# Substitutions in a minibinder against a DUF4279 domain-containing protein

Target, a DUF4279 domain-containing protein from Actinomycetes: MRVRQYVYFALKSETMTAAEIATRIGLEPDETMVRGSRTAEPPRPVVHAWKVACHGPGMTLDEMIAHLVDRVEPFSEAIGRLARELDQGRGDDGSCAVLQVVRYLDDEDGEEEDLRPPHQGFEKIAGQHQLLGWHLDRRVLQFLVATRAELDVDEYG

Starting minibinder: GPRVYKDLSITITVLPEDRLRLKVIADGEELFAVIPDRRASEAIERIVFAAETGKVDLPELVEELSQ

Here is the predicted structure of the unmutated complex.
Amino acid sequence: MRVRQYVYFALKSETMTAAEIATRIGLEPDETMVRGSRTAEPPRPVVHAWKVACHGPGMTLDEMIAHLVDRVEPFSEAIGRLARELDQGRGDDGSCAVLQVVRYLDDEDGEEEDLRPPHQGFEKIAGQHQLLGWHLDRRVLQFLVATRAELDVDEYG
Amino acid sequence: GPRVYKDLSITITVLPEDRLRLKVIADGEELFAVIPDRRASEAIERIVFAAETGKVDLPELVEELSQ
């Protein structure tokens, strides 16, 4: 089965631009979104976004997440402080910060998924479906706490 | 009953005392669990397997994860 996948870490805001976010945290983004830049009714996108991403190729999800965390983790304190500020006054309990995993299953533009265990010492259980070969470790959980981020995993078949 | 879900979203929020809250949206149905953080990888793999294969009842699995 061919899978197209990528990961990103983002801060989103209705009021703070990606350039302002970059200045506050000290890390330049790979990708940005500008609120209202698309001609639509209502205007789209609905937020500014500052994003750093890992698209592969040739990487497992665990490798993509580790690569992204390696890059972002040095800025975690600054990100956490900014995320707390940006979350103040919003009417929901979600976070402006997200670690996002996106997977498109059976995508002809994807890569043949490597179904080997993601780490030495892990064993695949007999009969277990092997379509997702990643895991969430303590380092990633600590990163989410430090940045105030949620982890979001979207998988499309 | 067990079935295949076309779209799956898992949102993880870190809670105090080494716990996680999982919000699972599968074809628009929202499901919730609170689990020990040490079980995160197992839980995610089981949820994905259930939704992709339809061999496991996803709502029942998510309920069981909270126990």

The site combines an acidic target strand, Glu150 to Tyr156, a helix carrying Arg138, Leu141, Leu144 and Val145, and a largely hydrophobic loop from Leu131 to Leu136. The binder pairs its first strand with the target strand and rests its first helix against the loop. It has 67 residues, so any higher residue number belongs to the target.

Every structure and outcome here is computed, and none is measured. Each candidate is built on, and compared with, the baseline, the best design so far.

## p.Asp7Glu + p.Ile10Leu + p.Asp37Ala + p.Phe49Glu

Binder Asp7 grazes Glu155 and Tyr156, Ile10 pairs with the Val153 backbone, Asp37 forms a salt bridge with Arg138, and Phe49 has no lasting contact. In a word, the prediction is worse. The candidate cannot be placed reliably, though losing the charge opposite Arg138 may contribute.

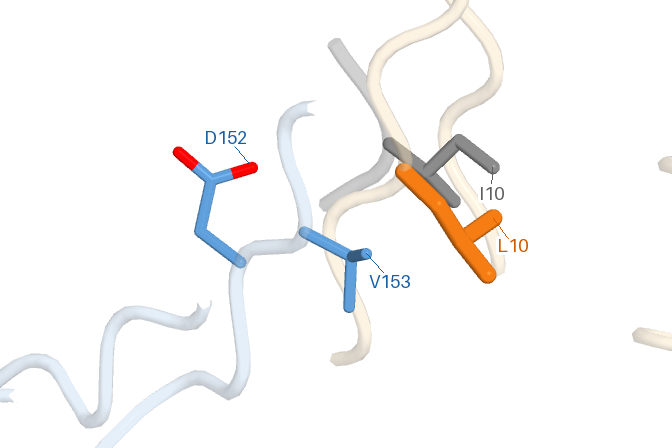
Binder p.Ile10Leu, with the old side chain gray, the new one orange, and target Asp152 and Val153 blue. The close-ups each come from a single predicted structure, whose polar contacts are dashed; a bond that most other predictions lack is treated as absent in the text.

## p.Lys6Asp + p.Asp7His + p.Ile10Thr + p.Glu45Arg

Binder Lys6 and Asp7 skim the target's C-terminal end, Ile10 pairs with Val153, and Glu45 brushes Leu132 and Trp134. In the model, this candidate outperforms the baseline and replaces it.

Asp6 gains a backbone hydrogen bond with Gly157, His7 rests on Tyr156, Thr10 keeps the pairing, and Arg45 meets Leu132, while Ser41 leaves His135. Longer strand pairing may help, but no substitution is isolated.

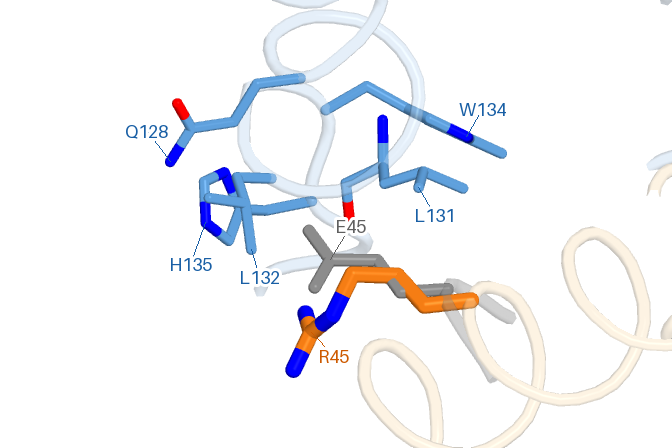
Binder p.Glu45Arg beside target Leu131, Leu132 and Trp134.

## p.Ser9Tyr + p.Ser41Tyr

Binder Ser9 hydrogen-bonds to Asp152 and Asp154, and Ser41 to the Leu136 backbone. Introducing the tyrosines sharply decreases predicted affinity. No dependable complex emerges; the rings may be too large for these short-range bonds.

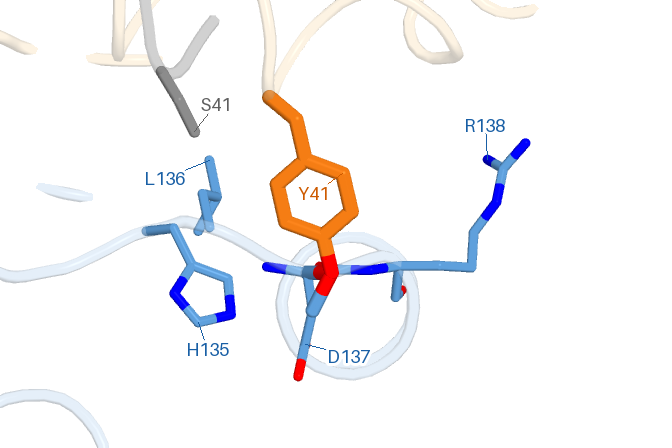
Binder p.Ser41Tyr beside target His135 through Arg138.

## p.Leu20Glu + p.Ala40Val + p.Glu52Tyr

Binder Leu20 lies against Leu141, Ala40 against Leu136, and Glu52 just reaches Leu105. Given these substitutions, the model expects greatly diminished binding. Placement is uncertain, but a carboxylate beside hydrophobic Leu141 is one plausible cost.

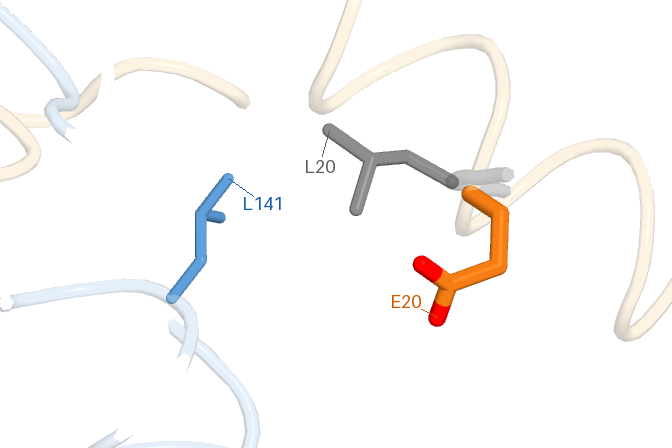
Binder p.Leu20Glu near target Leu141, with the candidate overlaid on the baseline pose.

## p.Thr11Glu + p.Val14Leu + p.Glu52Asn

Binder Thr11 touches Glu150 and hydrogen-bonds to Asp152, Val14 meets Leu144 and Val145, and Glu52 grazes Leu105. The predicted verdict is much worse. The geometry is unresolved, although Glu11 would probably be repelled by the neighboring target acids.

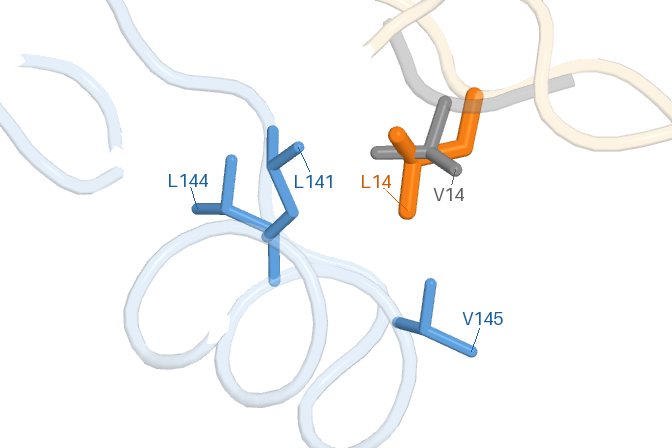
Binder p.Val14Leu near target Leu141, Leu144 and Val145, overlaid on the baseline pose.

## p.His7Glu + p.Thr11Ser + p.Arg45Glu

Binder His7 contacts Tyr156, Thr11 contacts Glu150 and Asp152, and Arg45 contacts Leu132. The candidate's computed performance falls far below the baseline, with no trustworthy binding arrangement. Added negative charge and the loss of threonine's methyl group could both matter.

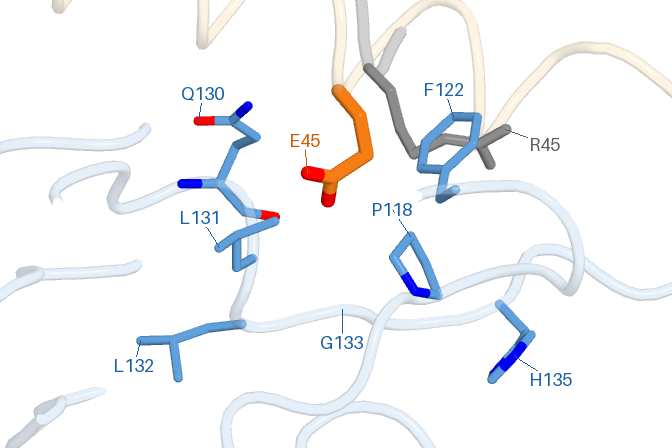
Binder p.Arg45Glu near target Pro118, Phe122, Leu131 and Leu132.

## p.His7Glu + p.Arg45Glu

Binder His7, on Tyr156, and Arg45, on Leu132, change again, this time with Thr11 intact. Introducing the two glutamates decreases predicted affinity.

Glu7 still meets Tyr156, Glu45 shifts to Leu131, and binder Asp18 gains a salt bridge with Arg138. These contacts do not explain the decline, which may reflect extra negative charge near an acidic site.

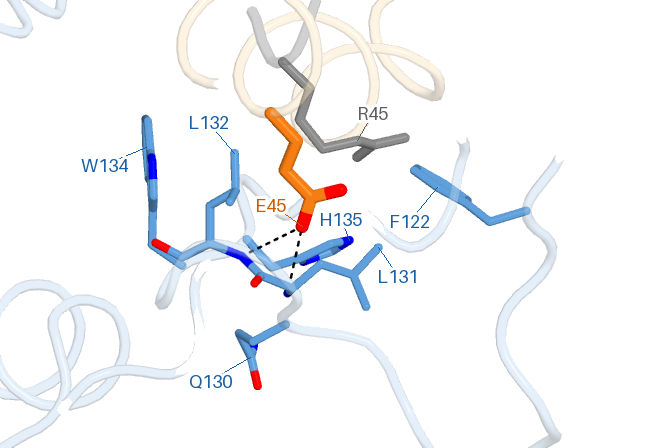
Binder p.Arg45Glu near target Leu131, Leu132, Trp134 and His135.

## p.Thr11Ile + p.Phe49Glu + p.Glu52Phe

Binder Thr11 touches Glu150 and bonds to Asp152, Phe49 has no stable partner, and Glu52 brushes Leu105. The model expects greatly improved binding, and the candidate becomes the baseline.

Phe52 nestles against Leu105, Glu155, Tyr156 and Gly157. Ile11 lies across Glu150 and Asp152, while Glu49 remains unengaged. Trading an acid near Glu155 for a broad nonpolar ring is a likely benefit, though its share cannot be separated.

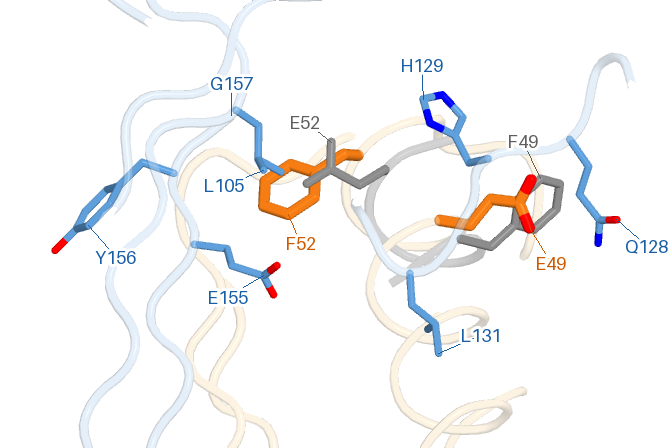
Binder p.Glu52Phe + p.Phe49Glu with target Leu105, Leu131 and Glu155 through Gly157.

## p.Asp6Lys + p.Thr10Ile + p.Asp37Ala + p.Glu49Tyr

Binder Asp6 and Thr10 make backbone bonds with Gly157 and Val153, Asp37 bridges to Arg138, and Glu49 has no steady partner. In short, the prediction is much worse.

The backbone bonds persist and Val48 gains contact with Glu155, but Ala37 loses the salt bridge and Leu20 leaves Leu141. A looser hold on the target helix may be responsible.

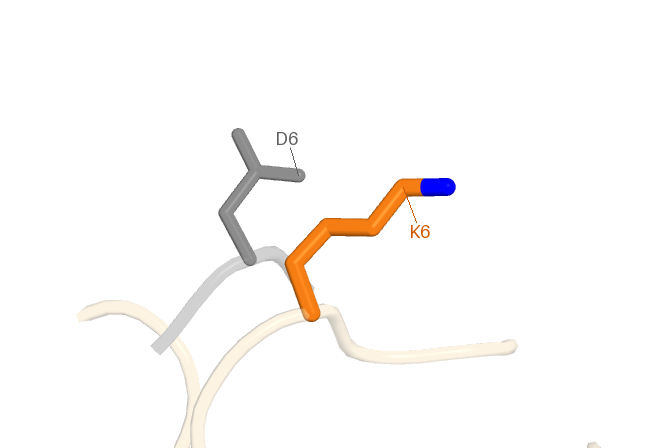
Binder p.Asp6Lys, with no target residue close enough to draw.

## p.Leu20Tyr + p.Ile44Gly

Binder Leu20 touches Leu141, and Ile44 sits against Trp134 and Leu136. As modelled, the candidate performs far worse than the baseline.

Tyr20 retains Leu141, but Gly44 hardly reaches Trp134. Thr10 and Ile12 pick up Trp134, while Asp37 slips off Leu141 and Ala40 off Leu136. Removing isoleucine probably leaves a hydrophobic gap.

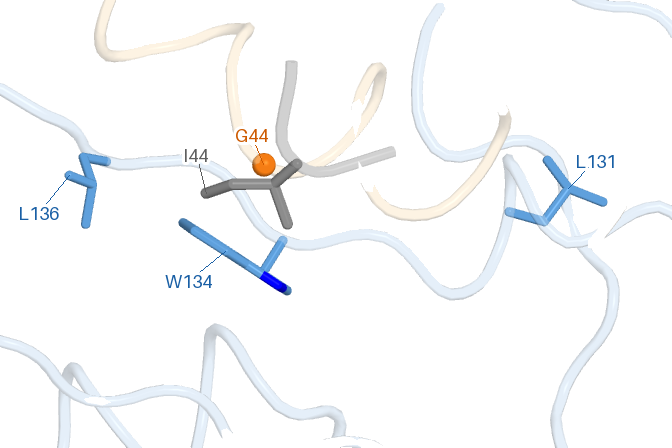
Binder p.Ile44Gly beside target Leu131, Trp134 and Leu136.

## p.Thr13Val + p.Glu42Arg

Binder Thr13 touches and hydrogen-bonds to Glu150, while Glu42 has no persistent target contact. These substitutions strongly reduce predicted affinity. Val13 keeps the packing without the bond, and Arg42 finds no partner. Valine resembles threonine in shape, so the missing hydroxyl is the likelier cause.

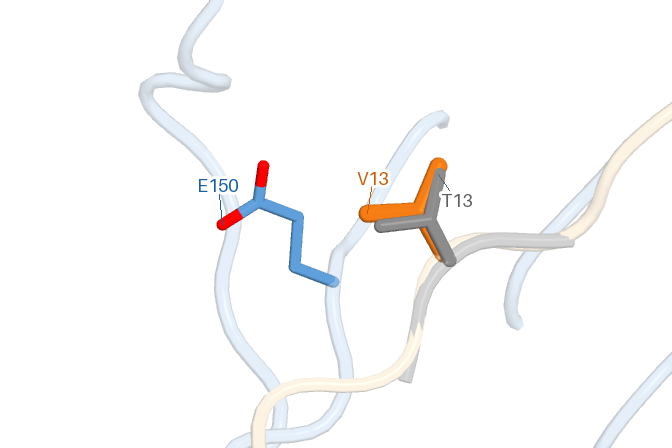
Binder p.Thr13Val beside target Glu150.

## p.Ser9Met + p.Arg45Trp + p.Phe52Met

Binder Ser9 bonds to Asp152 and Asp154, Arg45 now only grazes Leu131, and Phe52 lies between Leu105 and the target's C-terminus. Binding is expected to be much diminished.

Trp45 spreads over Pro117, Pro118, Phe122, Leu131 and Leu132. However, Met9 merely touches Asp152, Met52 moves to Leu131, and Asp37 loses its salt bridge. The added surface apparently cannot offset these losses.

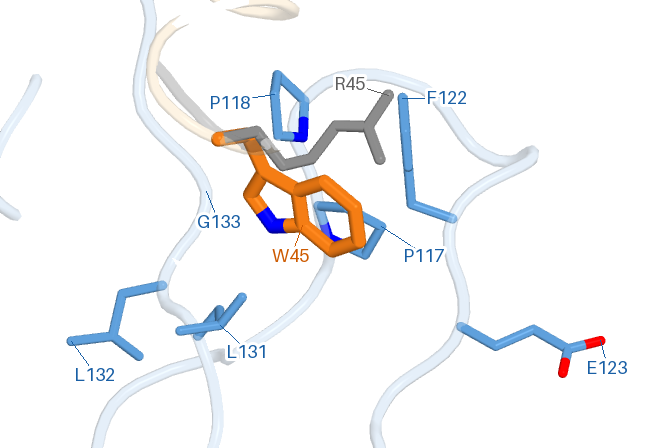
Binder p.Arg45Trp near target Pro117, Pro118, Phe122 and Leu131, with the old binder overlaid on the new pose.

## p.Ile11Thr + p.Ala40Leu + p.Arg45Lys + p.Phe52Ala

Binder Ile11 covers Glu150 and Asp152, Ala40 meets Leu136, Arg45 skims Leu131, and Phe52 adjoins Leu105 and the target's C-terminus. Summed up, the prediction is far worse.

Thr11 regains its Asp152 bond, Leu40 keeps Leu136, and Lys45 reaches Gln128, but Ala52 holds nothing. Asp6 and Ser41 lose their hydrogen bonds, and Leu20 leaves Leu141. The missing ring and crowding at position 40 are both plausible causes.

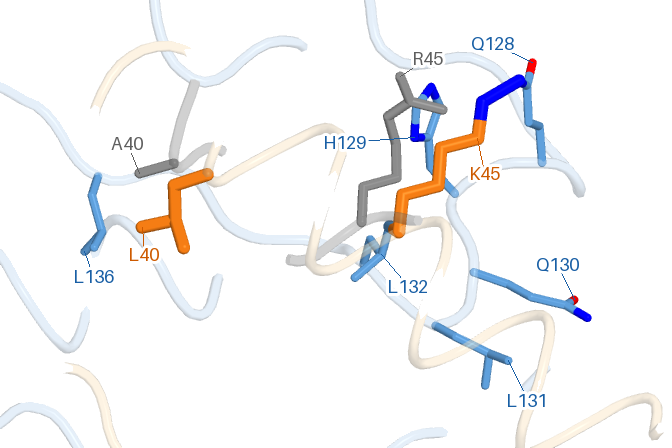
Binder p.Arg45Lys + p.Ala40Leu near target Gln128, Leu131, Leu132 and Leu136.

## p.His7Leu + p.Ser41Lys + p.Glu49Asp + p.Phe52Leu

Binder His7 rests on Tyr156, Ser41 bonds to Leu136, Glu49 is unengaged, and Phe52 spans Leu105 and Glu155 through Gly157. Predicted performance is far below the baseline.

Leu7 keeps Tyr156, Lys41 trades the hydrogen bond for contact with His135, Asp49 grazes Pro117, and Leu52 retains only Leu105. Ser9 also loses its Asp152 bond and Ala40 leaves Leu136, suggesting accumulated losses.

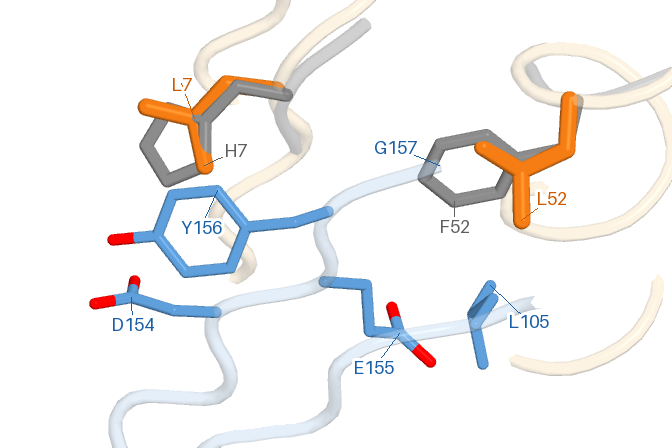
Binder p.Phe52Leu + p.His7Leu with target Leu105 and Asp154 through Gly157.

## p.Ile12Glu + p.Asp37Trp + p.Arg45Leu

Binder Ile12 pairs with Leu151 and tucks against it and Leu136, Asp37 bridges to Arg138, and Arg45 brushes Leu131. Introducing these substitutions greatly lowers computed affinity. No reliable complex forms in the model; burying a charge among leucines and removing the salt bridge could each contribute.

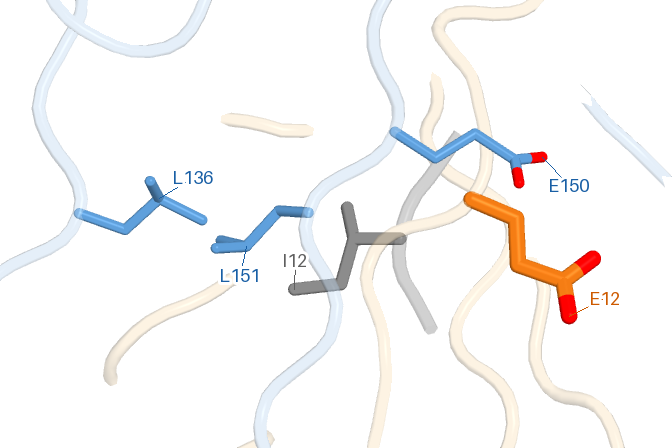
Binder p.Ile12Glu near target Leu136, Glu150 and Leu151, overlaid on the baseline pose.

## p.Asp6Ser + p.Asp37Glu + p.Phe52Tyr

Binder Asp6 pairs with Gly157, Asp37 engages Arg138 and Leu141, and Phe52 contacts Leu105 and Glu155 through Gly157. The model expects much weaker binding.

Ser6 preserves the backbone bond, Glu37 touches Leu141 without the salt bridge, and Tyr52 keeps only Leu105 and Gly157. Even these conservative substitutions seem to upset a precise fit.

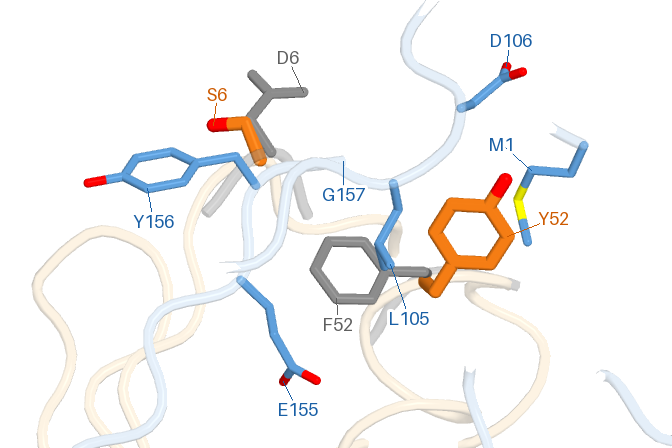
Binder p.Phe52Tyr + p.Asp6Ser with target Leu105 and Glu155 through Gly157.

## p.Ala40Gly + p.Val48Ser

Binder Ala40 lies against Leu136, and Val48 lightly touches Leu105 and Glu155. In a word, the prediction is better, and both substitutions are kept.

Ser48 hydrogen-bonds to Glu155, while Gly40 only skims Leu136. His7 gains contact with Asp154 and Glu49 with Leu131, although Ser9 loses its Asp154 bond and Leu20 leaves Leu141. Giving the Glu155 carboxylate a hydroxyl partner may explain the gain, but neither substitution is tested alone.

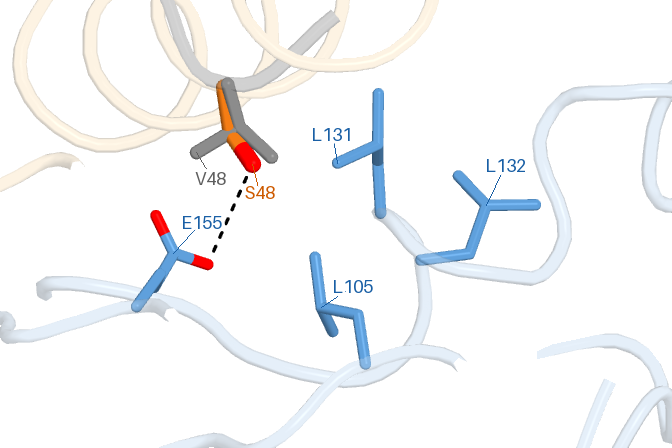
Binder p.Val48Ser near target Leu105, Leu131, Leu132 and Glu155.

## The final design and what the predictions favor

Best design overall: GPRVYDHLSTIITVLPEDRLRLKVIADGEELFAVIPDRRGSEAIRRISEAAFTGKVDLPELVEELSQ

It carries p.Lys6Asp + p.Asp7His + p.Ile10Thr + p.Thr11Ile + p.Ala40Gly + p.Glu45Arg + p.Val48Ser + p.Phe49Glu + p.Glu52Phe. Its interface is confidently modelled, and its predicted binding is far better than the starting design's.

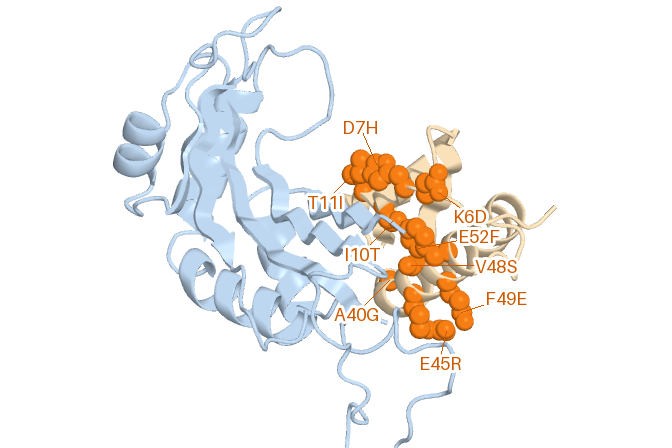
The final complex, with the target pale blue, the binder pale orange, and side chains that differ from the start as orange spheres.

The predictions favor a binder strand whose backbone pairs with the target at positions 6, 8, 10 and 12. Hydrogen-bonding His7, Ser9 and Thr13 face the target's acids, Ile11 lies across them, and hydrophobic Ile12 and Val14 cover Leu151, Leu144 and Val145.

On the binder helix, they favor aspartate at 37 for Arg138, small hydroxyl residues at 41 and 48, a small residue at 40, a hydrophobic side chain at 44, arginine at 45, and phenylalanine at 52 beside Leu105 and the target's C-terminus.

They disfavor candidates with glutamate at 7, 11, 12, 20 or 45, bulk at 9, 40 or 41, no hydroxyl at 13, or replacements for Asp37, Ile44 or Phe52. Because every candidate combines substitutions, each of these preferences remains an inference.